The binder covers a face of a KilA-N domain-containing protein from Gammaproteobacteria, where helices and a short strand present hydrophobic side chains between loops bearing arginine and lysine. Every structure and binding outcome here is computed, not measured.

Target: MNIIKFDFKGHQVGFNDDGWINATEAASRFGKRPNDWLILPDTVNYINALESTYQKIPYVKTSRARKDRGGGTWIHPKLAVRFARWLSVDFEIWCRAT

Starting antibody Fv: VH: EVQLVQSGAEVKKPGASVKVSCKASGYIFTYFFVYWVRQAPGQGLEWIGEIDIQEVETNFNEKFKSRATLTVDTSTSTAYLELSSLRSEDTAVYYCARGTEFDYWGQGTLVTVSS VL: DIQMTQSPSSLSASVGDRVTITCKASQNIDDDLAWFQQKPGKAPKGLIRSASKRFSGVPSRFSGSGSGTDFTLTISSLQPEDFATYYCQQDYDDSLTFGQGTKVEIK

Predicted starting complex, target first:
Amino acid sequence: MNIIKFDFKGHQVGFNDDGWINATEAASRFGKRPNDWLILPDTVNYINALESTYQKIPYVKTSRARKDRGGGTWIHPKLAVRFARWLSVDFEIWCRAT
Amino acid sequence: EVQLVQSGAEVKKPGASVKVSCKASGYIFTYFFVYWVRQAPGQGLEWIGEIDIQEVETNFNEKFKSRATLTVDTSTSTAYLELSSLRSEDTAVYYCARGTEFDYWGQGTLVTVSS
Amino acid sequence: DIQMTQSPSSLSASVGDRVTITCKASQNIDDDLAWFQQKPGKAPKGLIRSASKRFSGVPSRFSGSGSGTDFTLTISSLQPEDFATYYCQQDYDDSLTFGQGTKVEIK
Repeated sequence: MNIIKFDFKGHQVGFNDDGWINATEAASRFGKRPNDWLILPDTVNYINALESTYQKIPYVKTSRARKDRGGGTWIHPKLAVRFARWLSVDFEIWCRAT
Repeated sequence: EVQLVQSGAEVKKPGASVKVSCKASGYIFTYFFVYWVRQAPGQGLEWIGEIDIQEVETNFNEKFKSRATLTVDTSTSTAYLELSSLRSEDTAVYYCARGTEFDYWGQGTLVTVSS
Repeated sequence: DIQMTQSPSSLSASVGDRVTITCKASQNIDDDLAWFQQKPGKAPKGLIRSASKRFSGVPSRFSGSGSGTDFTLTISSLQPEDFATYYCQQDYDDSLTFGQGTKVEIK
């Protein structure tokens, strides 16, 4: 997996070739965990809607690799902007521009 | 509510096998690993292994690798641990937990191995 | 495997005391260290992840510190409900290991 790092307010945020975001890395900036977001009913409903509307594929993947080698929870592009909104407005806007 | 509900206590004889179930609810089952841990009476926690449900990939504590099997049934959101060739020292409470941070645990399943 | 050694094995303290538990890894594990609390007859409960980050709902009296090989869990003002056994756990490599546990008893 090729990882491309982008700077957000002085912090590196990883994306892979398919546009997935390293959510663990991004959320740590805000003192949060992707796991806390992924259990919210609205998030579960949204993912189910993505599966119904587009494809029945995983929109979230977890890697036990070391953090500098892509470890953490990765989120599909179609879900990433909603995840970013949960973190902050500034980060949501930045993700839309990227 | 995230819940991991495990099957009931088991009593087994040496040489038998046991299969413990762990039914998940309140989250998207396939997005997280399942961990298995055991605790012998009066002892600490011992990691048995893990399963990556999406990749159908397991990783085991070397101690258990030859005797443990981890499987899942995604249609019922249930994980299974099977441990074969049981010995008295396998008497323990067996826990499932959600990976990768052990943030939710099952209630535990007591497995007693006695002749 | 990475060995995780806790000290002390047990301790007794009074309500209000500051309690410190240490965990030493046999090799560098960066900050890939978690702390768990277990009460008798119950499953363990996560307290600290990534050496210093509290899980949601964990009281602020619990704090973690350290990196590399030496880690500390601190309870700043011990409460009656903190009577439990505490475990550290590493997930740095493919093999997860727990410390042997520290039993905290309230006087």

Numbering is sequential along each chain. Binder residues are marked heavy or light, and all others are the target's. The parent is the best design so far.

## Design 1

Problem: Light Asp91 only grazes target Arg64. Is the D91N variant predicted to bind worse than the parent?

Solution: No, they are comparable, and the parent stays. The asparagine makes no lasting contact, so the original charge probably contributes little.

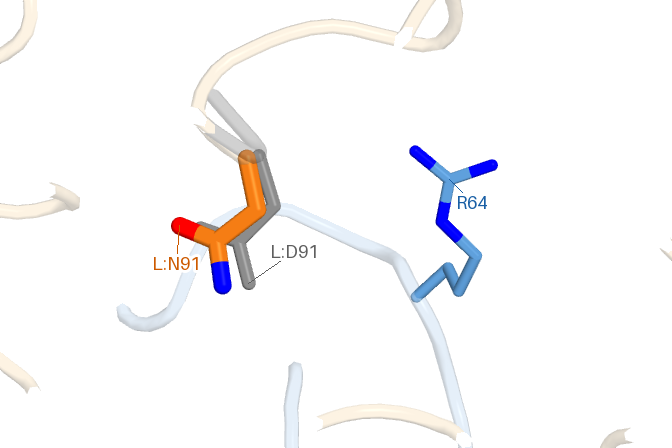
Light D91N near target Arg64, with the old side chain gray, the new one orange and target residues blue. Each close-up shows one of several predicted models, with close polar atoms joined by dashes; the text counts only contacts that most of the models share.

## Design 2

Problem: Heavy Glu50, in CDR-H2, lies against target Arg64 and forms a salt bridge with it. Assess whether E50D damages predicted binding.

Solution: It doesn't; predicted binding improves, and this becomes the parent. Aspartate keeps the bridge, although some packing and a backbone hydrogen bond to Arg64 disappear. The shorter acid may hold the charge pair in a better geometry.

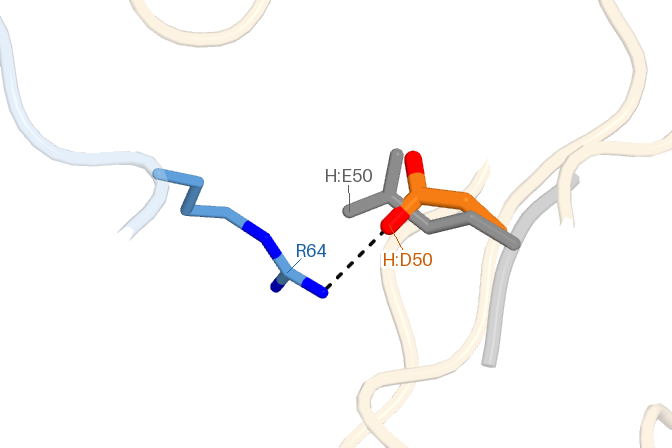
Heavy E50D beside target Arg64.

## Design 3

Problem: Heavy Ile28 rests on target Ile47, light Lys53 brushes Ser28, and heavy Phe102 and light Asp94 lack steady contacts. Would you expect heavy I28K and F102L, together with light K53R and D94N, to loosen the binder's hold?

Solution: No, the modelled hold tightens, and all four carry forward. Heavy Lys28 hydrogen-bonds to Asn48 and pairs with Glu51. Light Arg53 and Asn94 bond to the backbones of Ser28 and Arg64 respectively, while heavy Leu102 makes no steady contact. The added polar contacts may help, but no substitution can be credited alone.

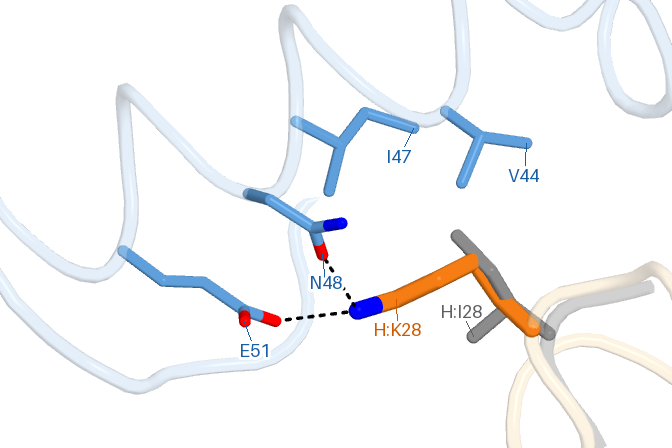
Heavy I28K with target Val44, Ile47, Asn48 and Glu51.

## Design 4

Problem: Light Ile29, in CDR-L1, has no stable contact with the target. Summarise the binding consequence of I29V.

Solution: Predicted binding is essentially unaltered, so the parent stands. Valine also stays clear of the target. Light Arg53 loses its bond to Ser28, apparently at little cost.

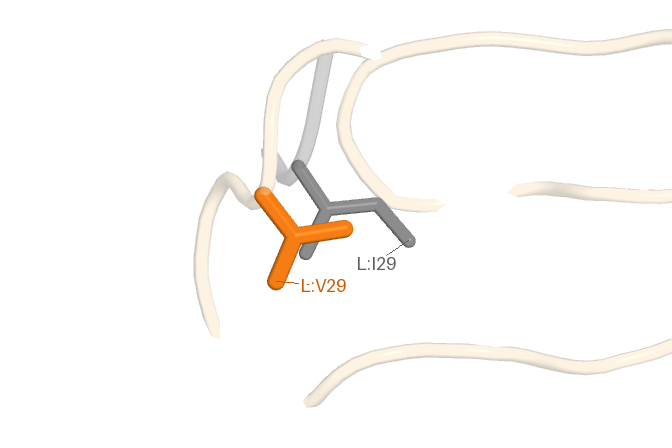
Light I29V, with no target residue close enough to draw.

## Design 5

Problem: Heavy Lys28 engages target Asn48 and Glu51. Imagine a version that differs from the parent only by the reversion K28I. How would its affinity compare?

Solution: Predicted affinity is roughly unchanged, and lysine is kept. Isoleucine sits against Val44 and Ile47 instead. This helix seems to reward hydrophobic and polar partners about equally, so lysine alone is unlikely to explain the gain in design 3.

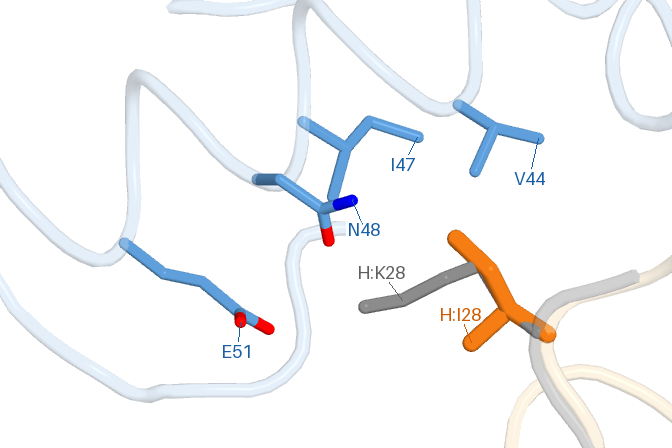
Heavy K28I with target Val44, Ile47, Asn48 and Glu51.

## Design 6

Problem: Light Arg49, in the framework, presses against target Arg33 despite their like charges. Claim: the R49L variant and the parent bind about equally. True or false?

Solution: True in the prediction, and the parent remains. Leucine preserves the packing without the charge, suggesting that this repulsion costs little.

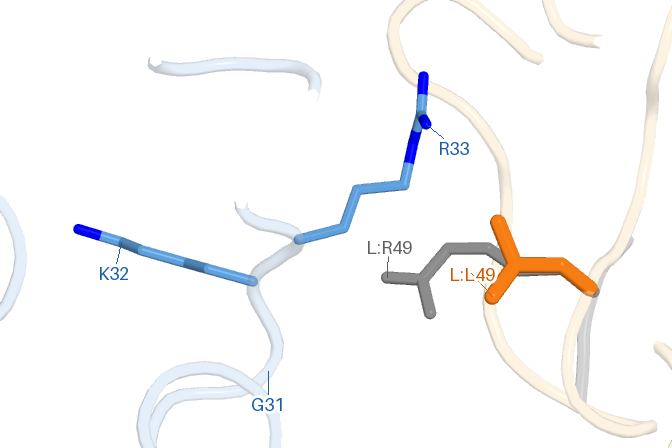
Light R49L near target Gly31, Lys32 and Arg33.

## Design 7

Problem: Light Arg53, in CDR-L2, hydrogen-bonds to the backbone of target Ser28. Is the R53S variant worse at binding than the parent?

Solution: No, they are predicted to be comparable, and arginine stays. Serine loses touch with the target, which again suggests that this bond is dispensable.

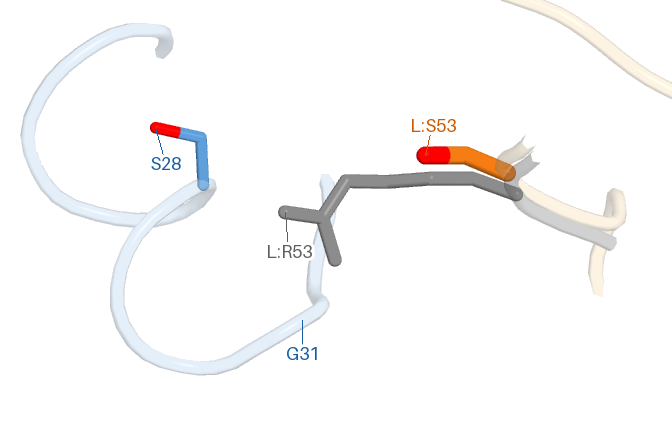
Light R53S near target Ser28 and Gly31.

## Design 8

Problem: Heavy Tyr31, in CDR-H1, nestles against target Ile47, Pro58 and Val60 and hydrogen-bonds to the Tyr59 backbone. Assess whether Y31M damages binding.

Solution: It does; predicted binding suffers, and the substitution is dropped. Methionine touches Leu38, Ile47 and Val60 but loses Pro58 and the hydrogen bond. The patch probably suits a rigid ring with a polar tip better than a flexible chain.

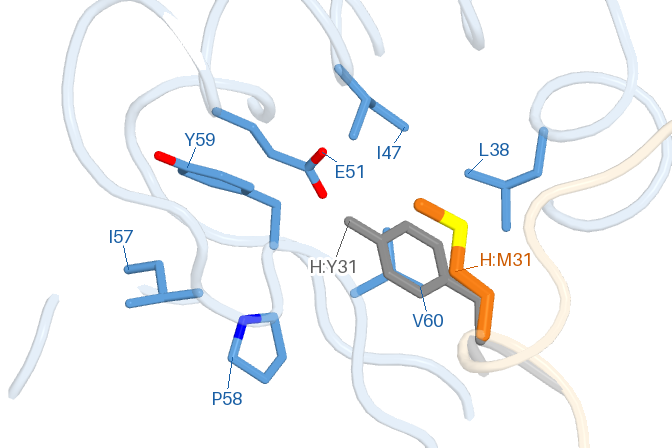
Heavy Y31M among target Leu38, Ile47, Pro58, Tyr59 and Val60.

## Design 9

Problem: Heavy Ile51, in CDR-H2, makes only glancing contact with target Arg64. Would you expect I51P to loosen the binder's hold?

Solution: Yes, the modelled hold loosens greatly, and the parent is retained. Proline grazes Arg64 just as isoleucine does, so contacts don't explain the loss. With a constrained backbone and no amide hydrogen, it may distort the strand carrying heavy Asp50.

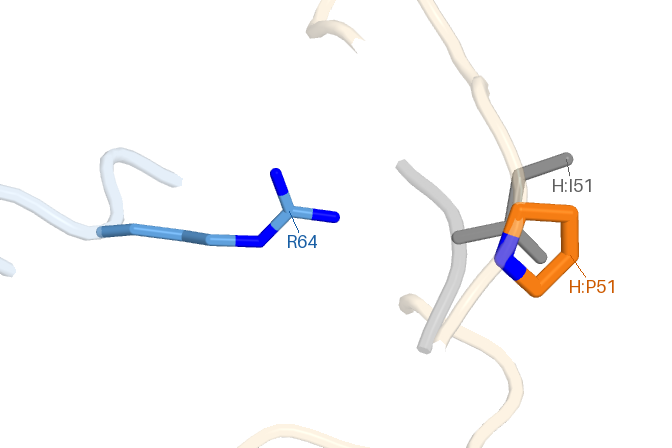
Heavy I51P near target Arg64.

## Design 10

Problem: Heavy Asp103, in CDR-H3, leans on target Arg33 and forms a salt bridge with it. Summarise the binding consequence of D103N.

Solution: Predicted binding is sharply reduced, so aspartate stays. Asparagine holds no steady contact, and light Asp31 also loses its bridge to Lys67. Because the two side chains are so similar in shape, the missing charge is the likely cause.

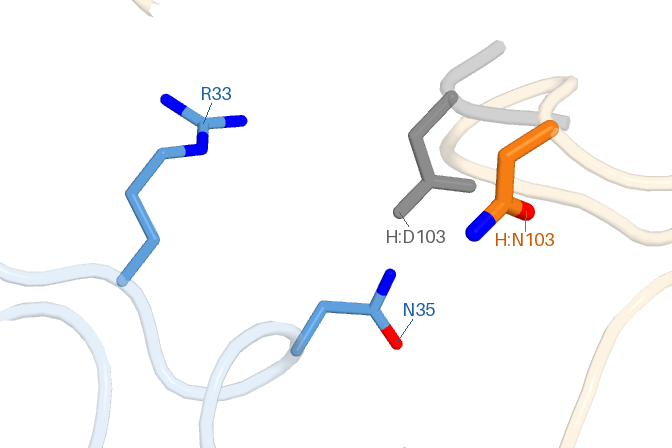
Heavy D103N with target Arg33 and Asn35.

## Design 11

Problem: Heavy Arg98, in CDR-H3, sits close to the equally positive target Arg33. Imagine a version that differs only by R98S. How would its affinity compare?

Solution: Predicted affinity is higher, making this the new parent. Serine has no steady contact itself, but heavy Thr100 gains hydrogen bonds to Arg33 and Asn35, and heavy Phe32 reaches Ile39, while some packing on Arg33 is lost. Removing bulk and repulsion plausibly lets the loop settle against the target.

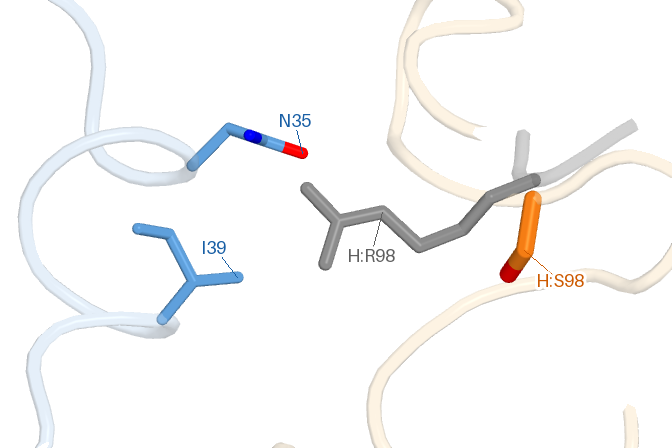
Heavy R98S near target Asn35 and Ile39.

## Design 12

Problem: Heavy Lys28 contacts target Ile47, Asn48 and Glu51, and heavy Phe33 lies on Thr62 and Arg64. Heavy Asp50 and light Asn94 also meet Arg64. Claim: a variant with heavy K28I, F33P and D50E plus light N94D binds about as well as the parent. True or false?

Solution: False; it is predicted to bind far worse, and none of the four is kept. Heavy Ile28 touches Val44 and Ile47, and heavy Glu50 keeps the salt bridge, but heavy Pro33 and light Asp94 lose contact. A weakened grip around Arg64 is a plausible cause, though the blame cannot be assigned to one substitution.

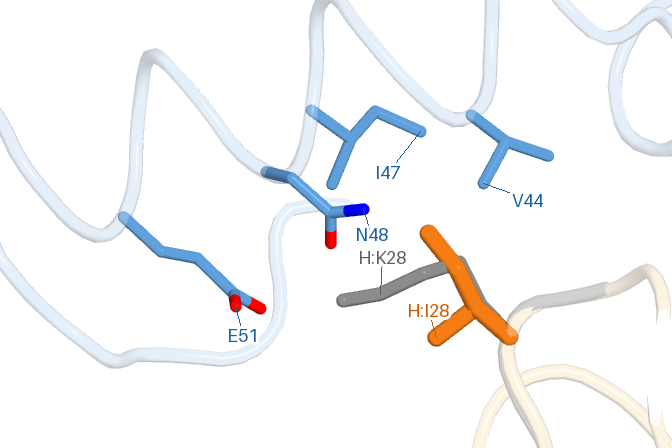
Heavy K28I with target Val44, Ile47, Asn48 and Glu51.

## Design 13

Problem: Light Ala51, in CDR-L2, makes no persistent target contact. Is the A51G variant worse at binding than the parent?

Solution: No, the predictions are comparable, and the parent stands. Glycine makes no contact either, so the methyl group seems unimportant to the interface.

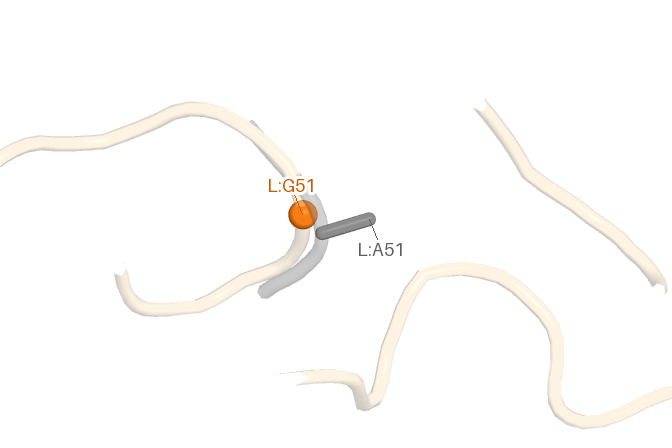
Light A51G, with no target residue near enough to show.

## Design 14

Problem: Light Leu96, in CDR-L3, has no steady contact with the target. Assess whether L96V damages binding.

Solution: It doesn't; predicted binding improves, and the substitution is adopted. Valine makes no steady contact either, so the effect is presumably indirect. Heavy Thr100 gives up its Arg33 bond and now rests on Thr62, heavy Asp103 bonds to Asn35, and heavy Tyr31 picks up Pro58. The smaller side chain may allow CDR-H3 to shift.

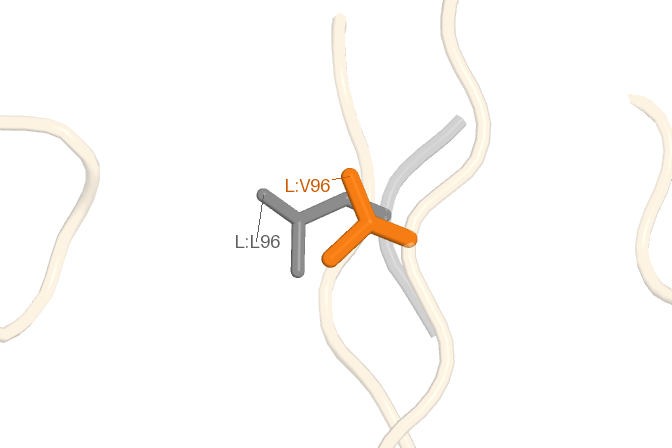
Light L96V, with no target residue within drawing range.

## Design 15

Problem: Heavy Phe33, in CDR-H1, lies against target Thr62 and Arg64. Would you expect F33Y to loosen the binder's hold?

Solution: No, the modelled hold is about the same, and phenylalanine stays. Tyrosine keeps the packing and adds a hydrogen bond to the Thr62 backbone, which may only offset the cost of taking its hydroxyl out of water.

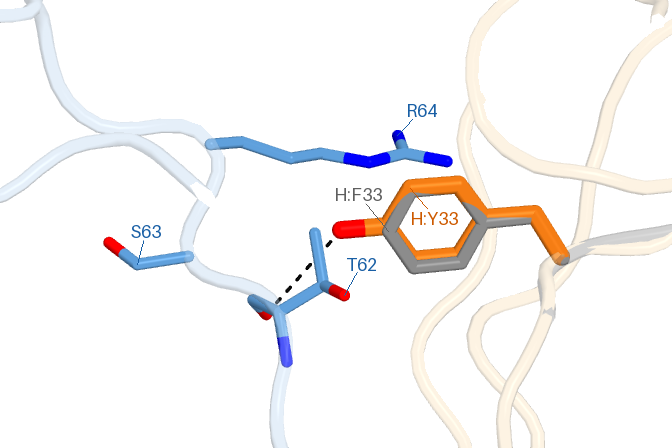
Heavy F33Y with target Thr62, Ser63 and Arg64.

## What the predictions favor

Design 14 is the best overall, with a confidently modelled interface and far better predicted binding than the start. It carries heavy I28K, E50D, R98S and F102L, and light K53R, D94N and L96V.

Final sequence: VH: EVQLVQSGAEVKKPGASVKVSCKASGYKFTYFFVYWVRQAPGQGLEWIGDIDIQEVETNFNEKFKSRATLTVDTSTSTAYLELSSLRSEDTAVYYCASGTELDYWGQGTLVTVSS VL: DIQMTQSPSSLSASVGDRVTITCKASQNIDDDLAWFQQKPGKAPKGLIRSASRRFSGVPSRFSGSGSGTDFTLTISSLQPEDFATYYCQQDYDNSVTFGQGTKVEIK

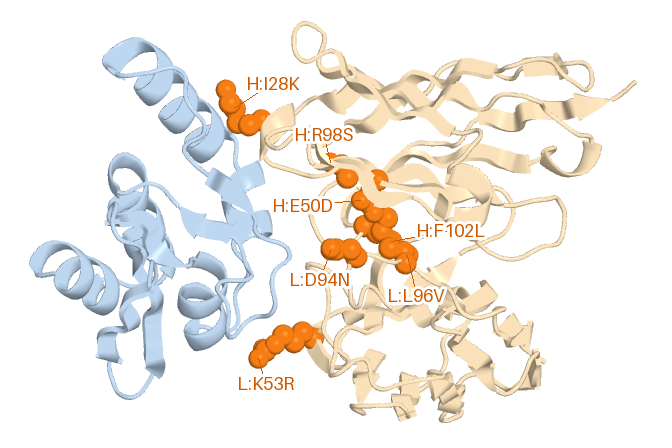
The final complex, with the target pale blue, the binder pale orange and side chains that differ from the start as orange spheres.

The predictions favor acids facing the target's basic loops: heavy Asp103 and Glu101 at Arg33, and the short heavy Asp50 at Arg64. Light Asp30 and Asp32 pair with Arg66, and light Asp31 with Lys67, though these three are untested.

Aromatic rings supply much of the packing, with heavy Tyr31 on Ile47, Pro58 and Val60, heavy Phe32 on Asn35, Leu38 and Ile39, and either phenylalanine or tyrosine at heavy 33 on Thr62 and Arg64. Smaller side chains are preferred at heavy 98 and light 96, while heavy 28 and light 49 and 53 accept quite different chemistries.

The predictions argue against neutralising heavy Asp103, replacing heavy Tyr31 with methionine, keeping arginine at heavy 98, and placing proline at heavy 51 or, less certainly, heavy 33.